Student: The target is the FAS1 domain of mouse periostin: EKSLHDKLRQDKRFSIFLSLLEAADLKDLLTQPGDWTLFAPTNDAFKGMTSEERELLIGDKNALQNIILYHLTPGVYIGKGFEPGVTNILKTTQGSKIYLKGVNETLLVNELKSKESDIMTTNGVIHVVDKLL

The starting antibody Fv is: VH: QVQLVQSGAEVKKPGSSVKVSCKASGGTSTSPYVSWVRQAPGQGLEYLGWINTDNGKTKYNEKFKGRVTITADKSTSTAYMELSSLRSEDTAVYYCARPERSAPIPGEFVDYWGQGTMVTVSS VL: DVVMTQSPLSLPVTLGQPASISCRSSQSLLNSFGNIALYWFQQRPGQSPRRLIYKASDRDSGVPDRFSGSGSGTDFTLKISRVEAEDVGVYYCMQGLKLILTFGQGTKLEIK

A model of the two together, with the target as the first chain:
Amino acid sequence: EKSLHDKLRQDKRFSIFLSLLEAADLKDLLTQPGDWTLFAPTNDAFKGMTSEERELLIGDKNALQNIILYHLTPGVYIGKGFEPGVTNILKTTQGSKIYLKGVNETLLVNELKSKESDIMTTNGVIHVVDKLL
Amino acid sequence: QVQLVQSGAEVKKPGSSVKVSCKASGGTSTSPYVSWVRQAPGQGLEYLGWINTDNGKTKYNEKFKGRVTITADKSTSTAYMELSSLRSEDTAVYYCARPERSAPIPGEFVDYWGQGTMVTVSS
Amino acid sequence: DVVMTQSPLSLPVTLGQPASISCRSSQSLLNSFGNIALYWFQQRPGQSPRRLIYKASDRDSGVPDRFSGSGSGTDFTLKISRVEAEDVGVYYCMQGLKLILTFGQGTKLEIK
């Protein structure tokens, strides 16, 4: 009985992403009712980011919101529900296309291997990524 | 299409200051950053620094050692660059530039440019 | 500071012939997103600079396909496959990795 937000809050791998949600005035985004797919970046996704890059990101709330919303897609899309090897094109909440493909029990997101997939919640599904999309 | 319109040419004496304006018109960029670049006659391009017009934060090229001050007036969509203690070497065309879109990528800060403002420093 | 070095600084070219401009950076321009922060600008006589190439090899909107960029690490090249009269001007490489941007010295392209 845990929402997208609850799942992320109880897992330390997402502490940076959660702080960015708050900085973007999107703290309540992941508690909204509905059917969502979240591509949740771990703290490792931010590992290579320089302090300069973080400064620029935090200083531009529109850029930050666009990045966060690119990681969210309306509808529940589980990796097991895709025809293997077929690229599926979805439109993210940000408005740009995202490319999903299931290969050998792994979900590829823009050709990046998910770390973990198909984490079900009360208001959607989480797929874990180690790189910012 | 957004245009950046700069103030007119100036002639200044050594030791004085100049303040160049840059006004956005014809649209609104979603990015808060405004950059300044100069070009001495027959020479290349030299980056002066930037301002974030939402929070007032600035970054300056250390070559100028505090002689450059970049400010902004959000109510008029105008950014300013002031260069003090002018020398003959500061004779240049001064450009403002802005990103086309919001992104945390420094190289995209100079996507579109103003028409330039000639500043001549002579005795 | 990242130092950007262009060669040649003057490039006379016969109309219709290819042109090639080299740019070298004092350090790698690979950023944290896996992209190369190398940009090429064109400045026609009496005009403001215009971006031609970003990410070392990607053409900006409206840039003719006779312009191409290549390179990685610290060595980069801008090529014009067939120079036209409208290509006259000064070409600059720029690093976009650091908060303070730096440009190469410029290459003046002329029709001989």
């Amino acid at each position: 009985e845990k929402s997208l937000h609850d799942k992320l809050r109880q897992d330390k791998r997402f502490s940076i992403f959660l702080s960015l949600l708050e900085a973007a005035d999107l703290k309540d985004l992941l508690t909204q009712p509905g059917d969502w797919t979240l591509f949740a970046p771990t703290n490792d996704a931010f590992k290579g980011m320089t302090s300069e890059e973080r400064e620029l990101l935090i200083g531009d709330k529109n850029a930050l919101q666009n990045i966060i919303l690119y990681h969210l897609t309306p509808g529940v899309y589980i990796g097991k529900g895709f025809e293997p090897g077929v690229t599926n094109i979805l439109k993210t909440t940000q408005g740009s296309k995202i490319y999903l493909k299931g290969v050998n029990e792994t979900l590829l997101v823009n050709e990046l291997k998910s770390k973990e997939s198909d984490i079900m919640t009360t208001n959607g599904v989480i797929h874990v990524v180690d790189k910012l999309l | 299409q957004v245009q950046l319109v700069q103030s007119g040419a100036e002639v200044k004496k050594p030791g004085s200051s100049v303040k160049v304006s840059c006004k956005a018109s014809g649209g609104t960029s979603t990015s808060p950053y405004v950059s300044w670049v100069r070009q001495a006659p027959g020479q290349g391009l030299e980056y002066l620094g930037w301002i974030n017009t939402d929070n007032g934060k600035t970054k300056y090229n250390e070559k100028f050692k505090g002689r450059v001050t970049i400010t902004a007036d959000k109510s008029t969509s105008t950014a300013y660059m002031e260069l003090s203690s002018l020398r003959s070497e500061d004779t240049a065309v001064y450009y403002c530039a802005r990103p086309e879109r919001s992104a945390p990528i420094p190289g995209e800060f100079v996507d579109y440019w103003g028409q330039g403002t000639m500043v001549t420093v002579s005795s | 500071d990242v130092v950007m070095t262009q060669s040649p600084l003057s490039l006379p070219v016969t109309l219709g012939q290819p042109a090639s401009i080299s740019c070298r950076s004092s350090q790698s321009l690979l950023n944290s997103f896996g992209n190369i922060a190398l940009y090429w600008f064109q400045q026609r006589p009496g005009q403001s600079p215009r971006r031609l190439i970003y990410k070392a090899s990607d053409r900006d909107s409206g840039v003719p396909d006779r312009f191409s960029g290549s390179g990685s690490g610290t060595d980069f090249t801008l090529k014009i496959s067939r120079v036209e009269a409208e290509d006259v001007g000064v070409y600059y490489c720029m690093q976009g990795l650091k908060l303070i941007l730096t440009f190469g010295q410029g290459t003046k392209l002329e029709i001989k």

Tutor: All structures and binding effects here, however plausible, are predicted rather than measured.

Student: Numbering each chain sequentially, what do VH K57N and S102L do?

Tutor: They are expected to reduce affinity. VH Lys57 grazes target Glu55, while VH Ser102 hydrogen-bonds to target Asp60 and rests against Asn62 and Ala63. Leucine lacks the hydroxyl and may be too bulky, though no reliable pose confirms this.

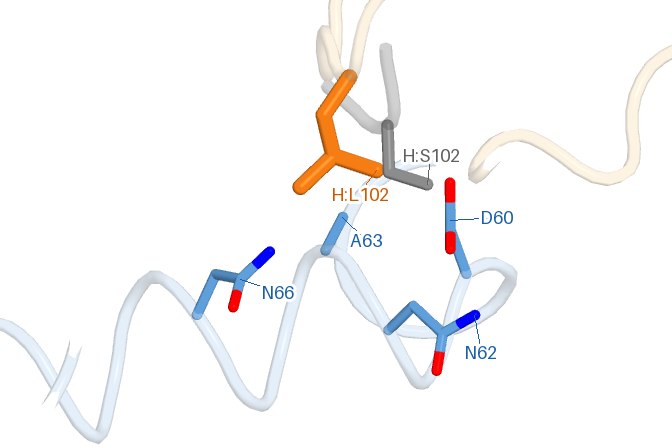
VH S102L beside target Asp60, Asn62 and Ala63, with the old side chain gray, the new orange and target residues blue. The close-ups each come from a single predicted structure, whose polar contacts are dashed; only those that persist from model to model count as bonds in the text.

Student: What about VH T30D, A103S and P104F?

Tutor: Affinity is expected to fall. VH Pro104 in CDR-H3 nestles against target Leu56, Leu57 and Ile67, where phenylalanine may not fit. The candidate cannot be placed confidently, so the cause stays open.

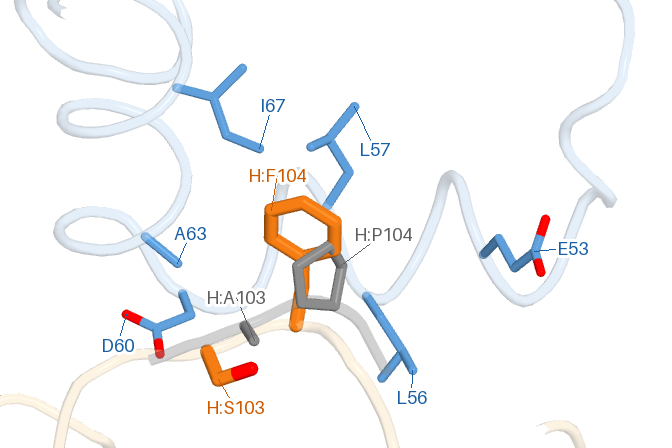
VH P104F and A103S near target Leu56, Leu57, Ala63 and Ile67.

Student: And VH S31Y with VL L99K?

Tutor: This pair is expected to reduce affinity greatly. VH Ser31 only brushes target Asp60, whereas VL Leu99 lies against target Glu52 and Leu56. A charge beside that hydrophobic target leucine could be costly, but no dependable structure shows it.

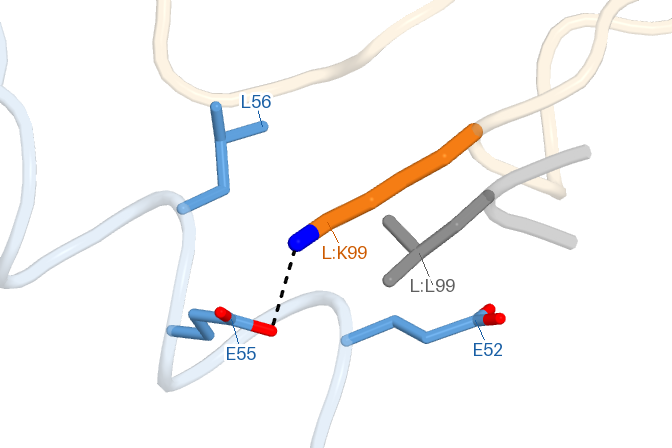
VL L99K beside target Glu52, Glu55 and Leu56.

Student: How does VH T30Q fare with VL F33Y and L99A?

Tutor: The trio is expected to enhance affinity and becomes the working design. VL Ala99 gives up target Leu56 but hydrogen-bonds through its backbone to target Glu52, which also gains a salt bridge from VH Lys59. Perhaps the smaller side chain makes room for these. VL Tyr33 keeps the contact with target Met49, while VH position 30 loses its backbone bond to target Asn62. No single edit can take the credit.

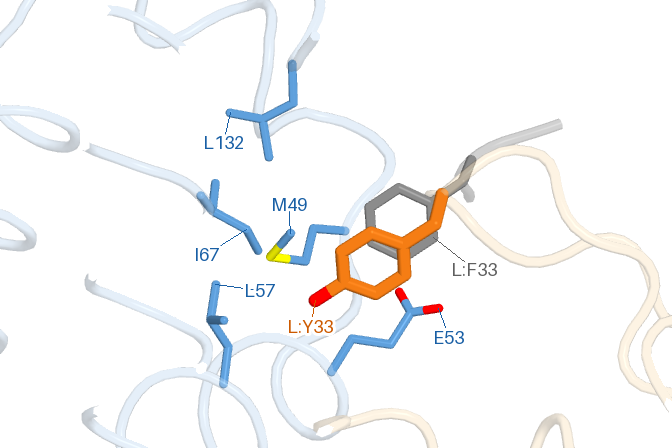
VL F33Y near target Met49, Glu53 and Leu132.

Student: What if VH A103S accompanies the reversion VL A99L?

Tutor: Predicted affinity is essentially unchanged, so the working design stays. The leucine regains target Leu56, but VH Lys59 loses its salt bridge, possibly an even trade. VH Ser103 merely skims target Asp60 and Ala63.

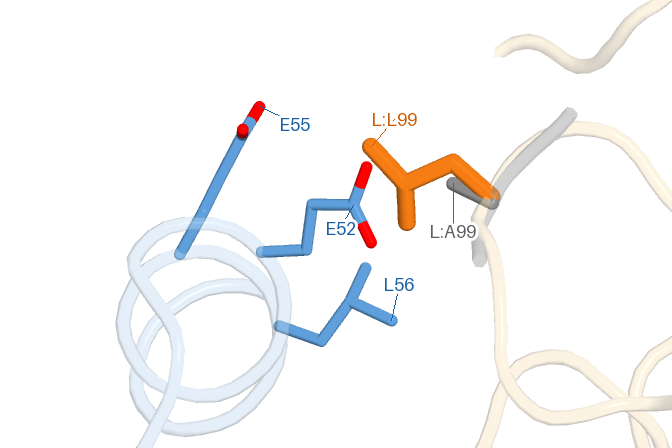
VL A99L beside target Glu52 and Leu56.

Student: What comes of VL S32V and A99H?

Tutor: Reduced affinity is expected. VL Ser32 hydrogen-bonds to target Glu53 through both backbone and side chain; valine instead leans on target Gly48 and Met49. VL His99 bonds to the backbone of target Glu52, but the VH Lys59 salt bridge disappears. The new contacts apparently fail to repay the polar ones lost.

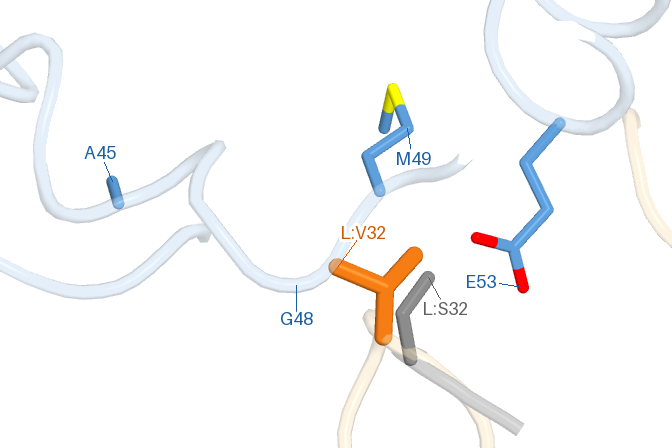
VL S32V near target Gly48, Met49 and Glu53.

Student: And VH K59Y with F109I?

Tutor: They are expected to reduce affinity sharply, and no trustworthy pose emerges. Tyrosine cannot supply lysine's charge to target Glu52, and isoleucine removes an aromatic ring from against target Leu56. Either loss could matter.

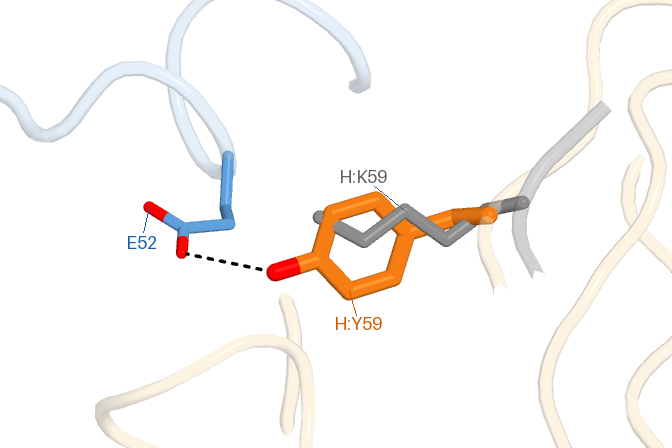
VH K59Y beside target Glu52.

Student: What do VH S31H and A103S do?

Tutor: Together they are expected to enhance affinity, and both are carried forward. The contacts don't explain why: both new residues only graze target Asp60, the serine also Ala63, while VH Tyr33 loses a hydrogen bond and VH Pro104 some packing.

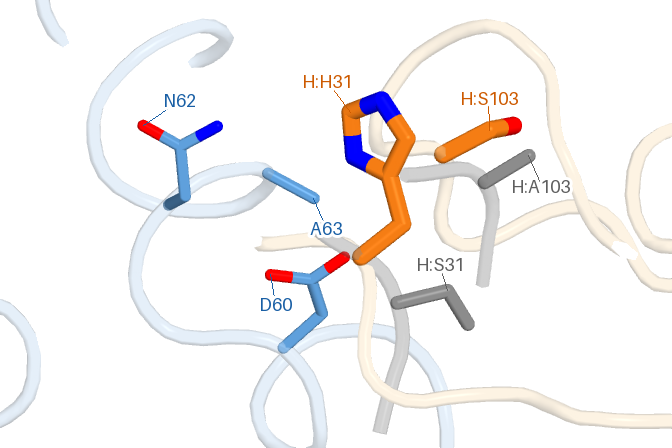
VH A103S and S31H near target Asp60, Asn62 and Ala63.

Student: How about VH H31S and S102G with VL A99L?

Tutor: A large reduction in affinity is expected. Glycine forfeits the hydrogen bonds from VH Ser102 to target Asp60 and Asn62, and VH Ser31 hardly reaches that aspartate. VL Leu99 recovers target Leu56, but VL Ser32 loses its bonds to target Glu53. Loosening both polar patches may be the cost.

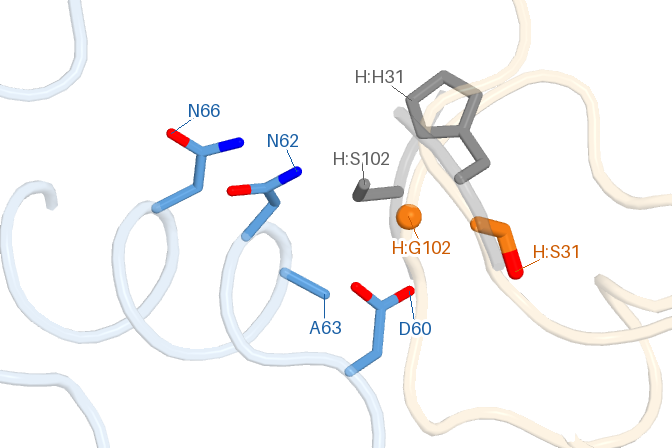
VH S102G and H31S near target Asp60, Asn62 and Ala63.

Student: And VH P32R with VL Y33V and K98Y?

Tutor: This candidate is expected to reduce affinity greatly. VH Pro32 sits against target Asp60, VL Tyr33 covers target Met49 and Leu132, and VL Lys98 is peripheral. Losing proline's rigidity or tyrosine's reach might hurt, though without a credible pose that is conjecture.

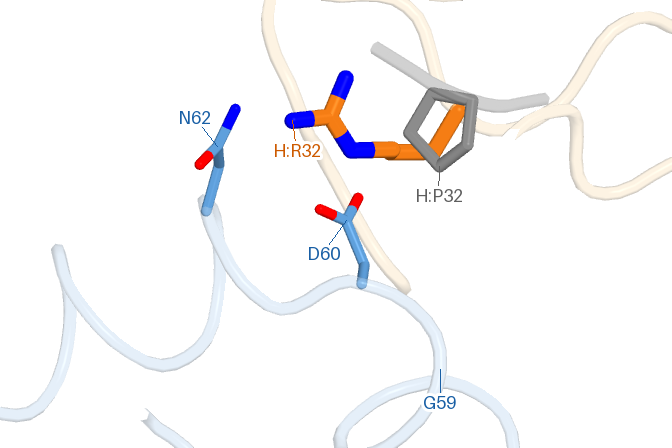
VH P32R beside target Gly59, Asp60 and Asn62.

Student: What about VH S102V with VL Y33F and A99L?

Tutor: Expected affinity drops steeply, and the binding geometry is uncertain. Valine's side chain cannot hydrogen-bond to target Asp60 or Asn62 and may crowd them. The VL reversions may share the blame.

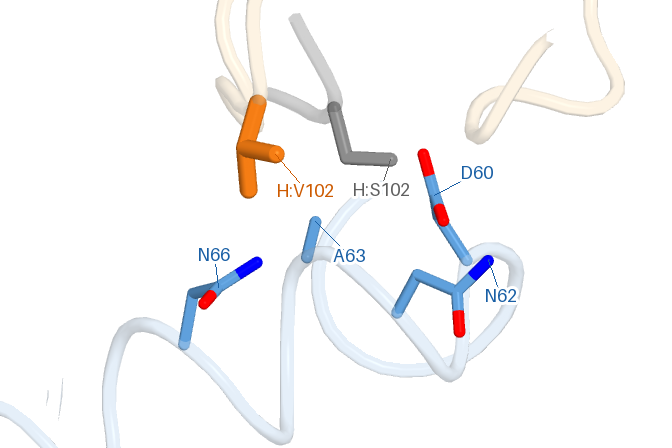
VH S102V beside target Asp60, Asn62 and Ala63.

Student: How do VH T53P and S102G fare?

Tutor: They are expected to enhance affinity, and both join the working design. The serine's bonds vanish again, but now VH His31 presses against target Asp60 and hydrogen-bonds to it, and VH Tyr33 meets target Gly59. Glycine may work when histidine can take over, an option the earlier glycine candidate lacked. VH Pro53 makes no lasting target contact, but could help by shaping CDR-H2.

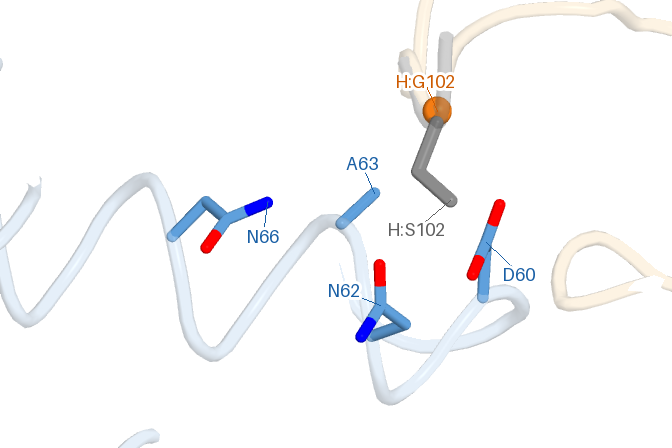
VH S102G beside target Asp60, Asn62 and Ala63.

Student: And VH H31L with P106I?

Tutor: These are expected to reduce affinity severely. Leucine cannot keep histidine's bond to target Asp60, and replacing VH Pro106, which rests on target Leu56, may distort CDR-H3. No reliable pose distinguishes these explanations.

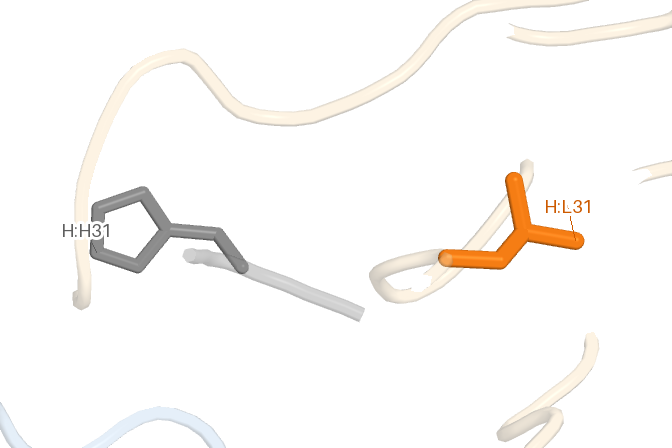
VH H31L, with the old binder laid onto the new pose and no target residue close enough to draw.

Student: What about VH Q30D and P106L?

Tutor: Much lower affinity is expected, again without a convincing pose. The same proline is lost, and aspartate at VH position 30 might repel nearby target Asp60.

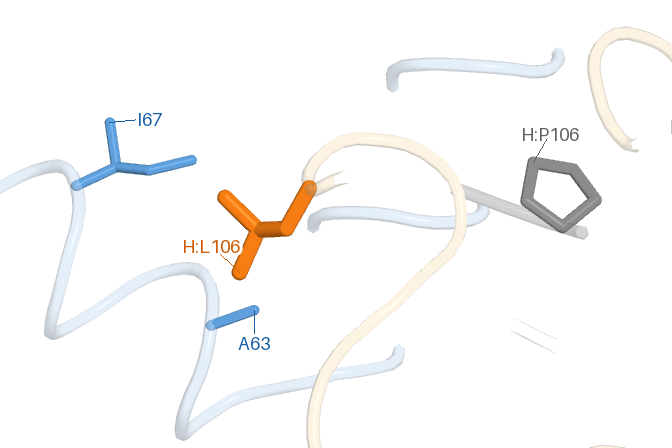
VH P106L near target Ala63 and Ile67, with the old binder laid onto the new pose.

Student: Which design is best overall?

Tutor: The one carrying VH T30Q, S31H, T53P, S102G and A103S, with VL F33Y and L99A: VH: QVQLVQSGAEVKKPGSSVKVSCKASGGTSQHPYVSWVRQAPGQGLEYLGWINPDNGKTKYNEKFKGRVTITADKSTSTAYMELSSLRSEDTAVYYCARPERGSPIPGEFVDYWGQGTMVTVSS VL: DVVMTQSPLSLPVTLGQPASISCRSSQSLLNSYGNIALYWFQQRPGQSPRRLIYKASDRDSGVPDRFSGSGSGTDFTLKISRVEAEDVGVYYCMQGLKAILTFGQGTKLEIK

It is expected to bind far more tightly than the starting Fv, with moderate confidence in its modelled interface.

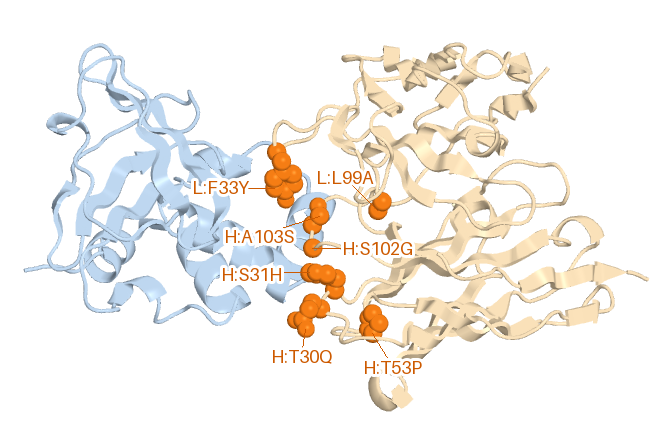
The final complex, with the target pale blue, the binder pale orange and side chains differing from the start as orange spheres.

Student: So what does this target want from a binder?

Tutor: The predictions favor a hydrophobic center built from rings: VH Tyr33, Trp50, Pro106 and Phe109 around the target's helical Leu56, VH Pro104 against target Leu57 and Ile67, and VL Tyr33 over target Met49 and Leu132.

They also favor polar partners for the target's surrounding acids: VH Lys59 and Lys57 for Glu52 and Glu55, VL Ser32 for Glu53, and VH His31 for Asp60. Small residues suit VL position 99 and VH position 102, where glycine is favored in the company of VH His31 and Pro53.

They disfavor replacing the CDR-H3 prolines, making those polar partners hydrophobic, aspartate at VH 30, and leucine or valine at VH 102. Because the edits came in groups, each individual preference remains an inference.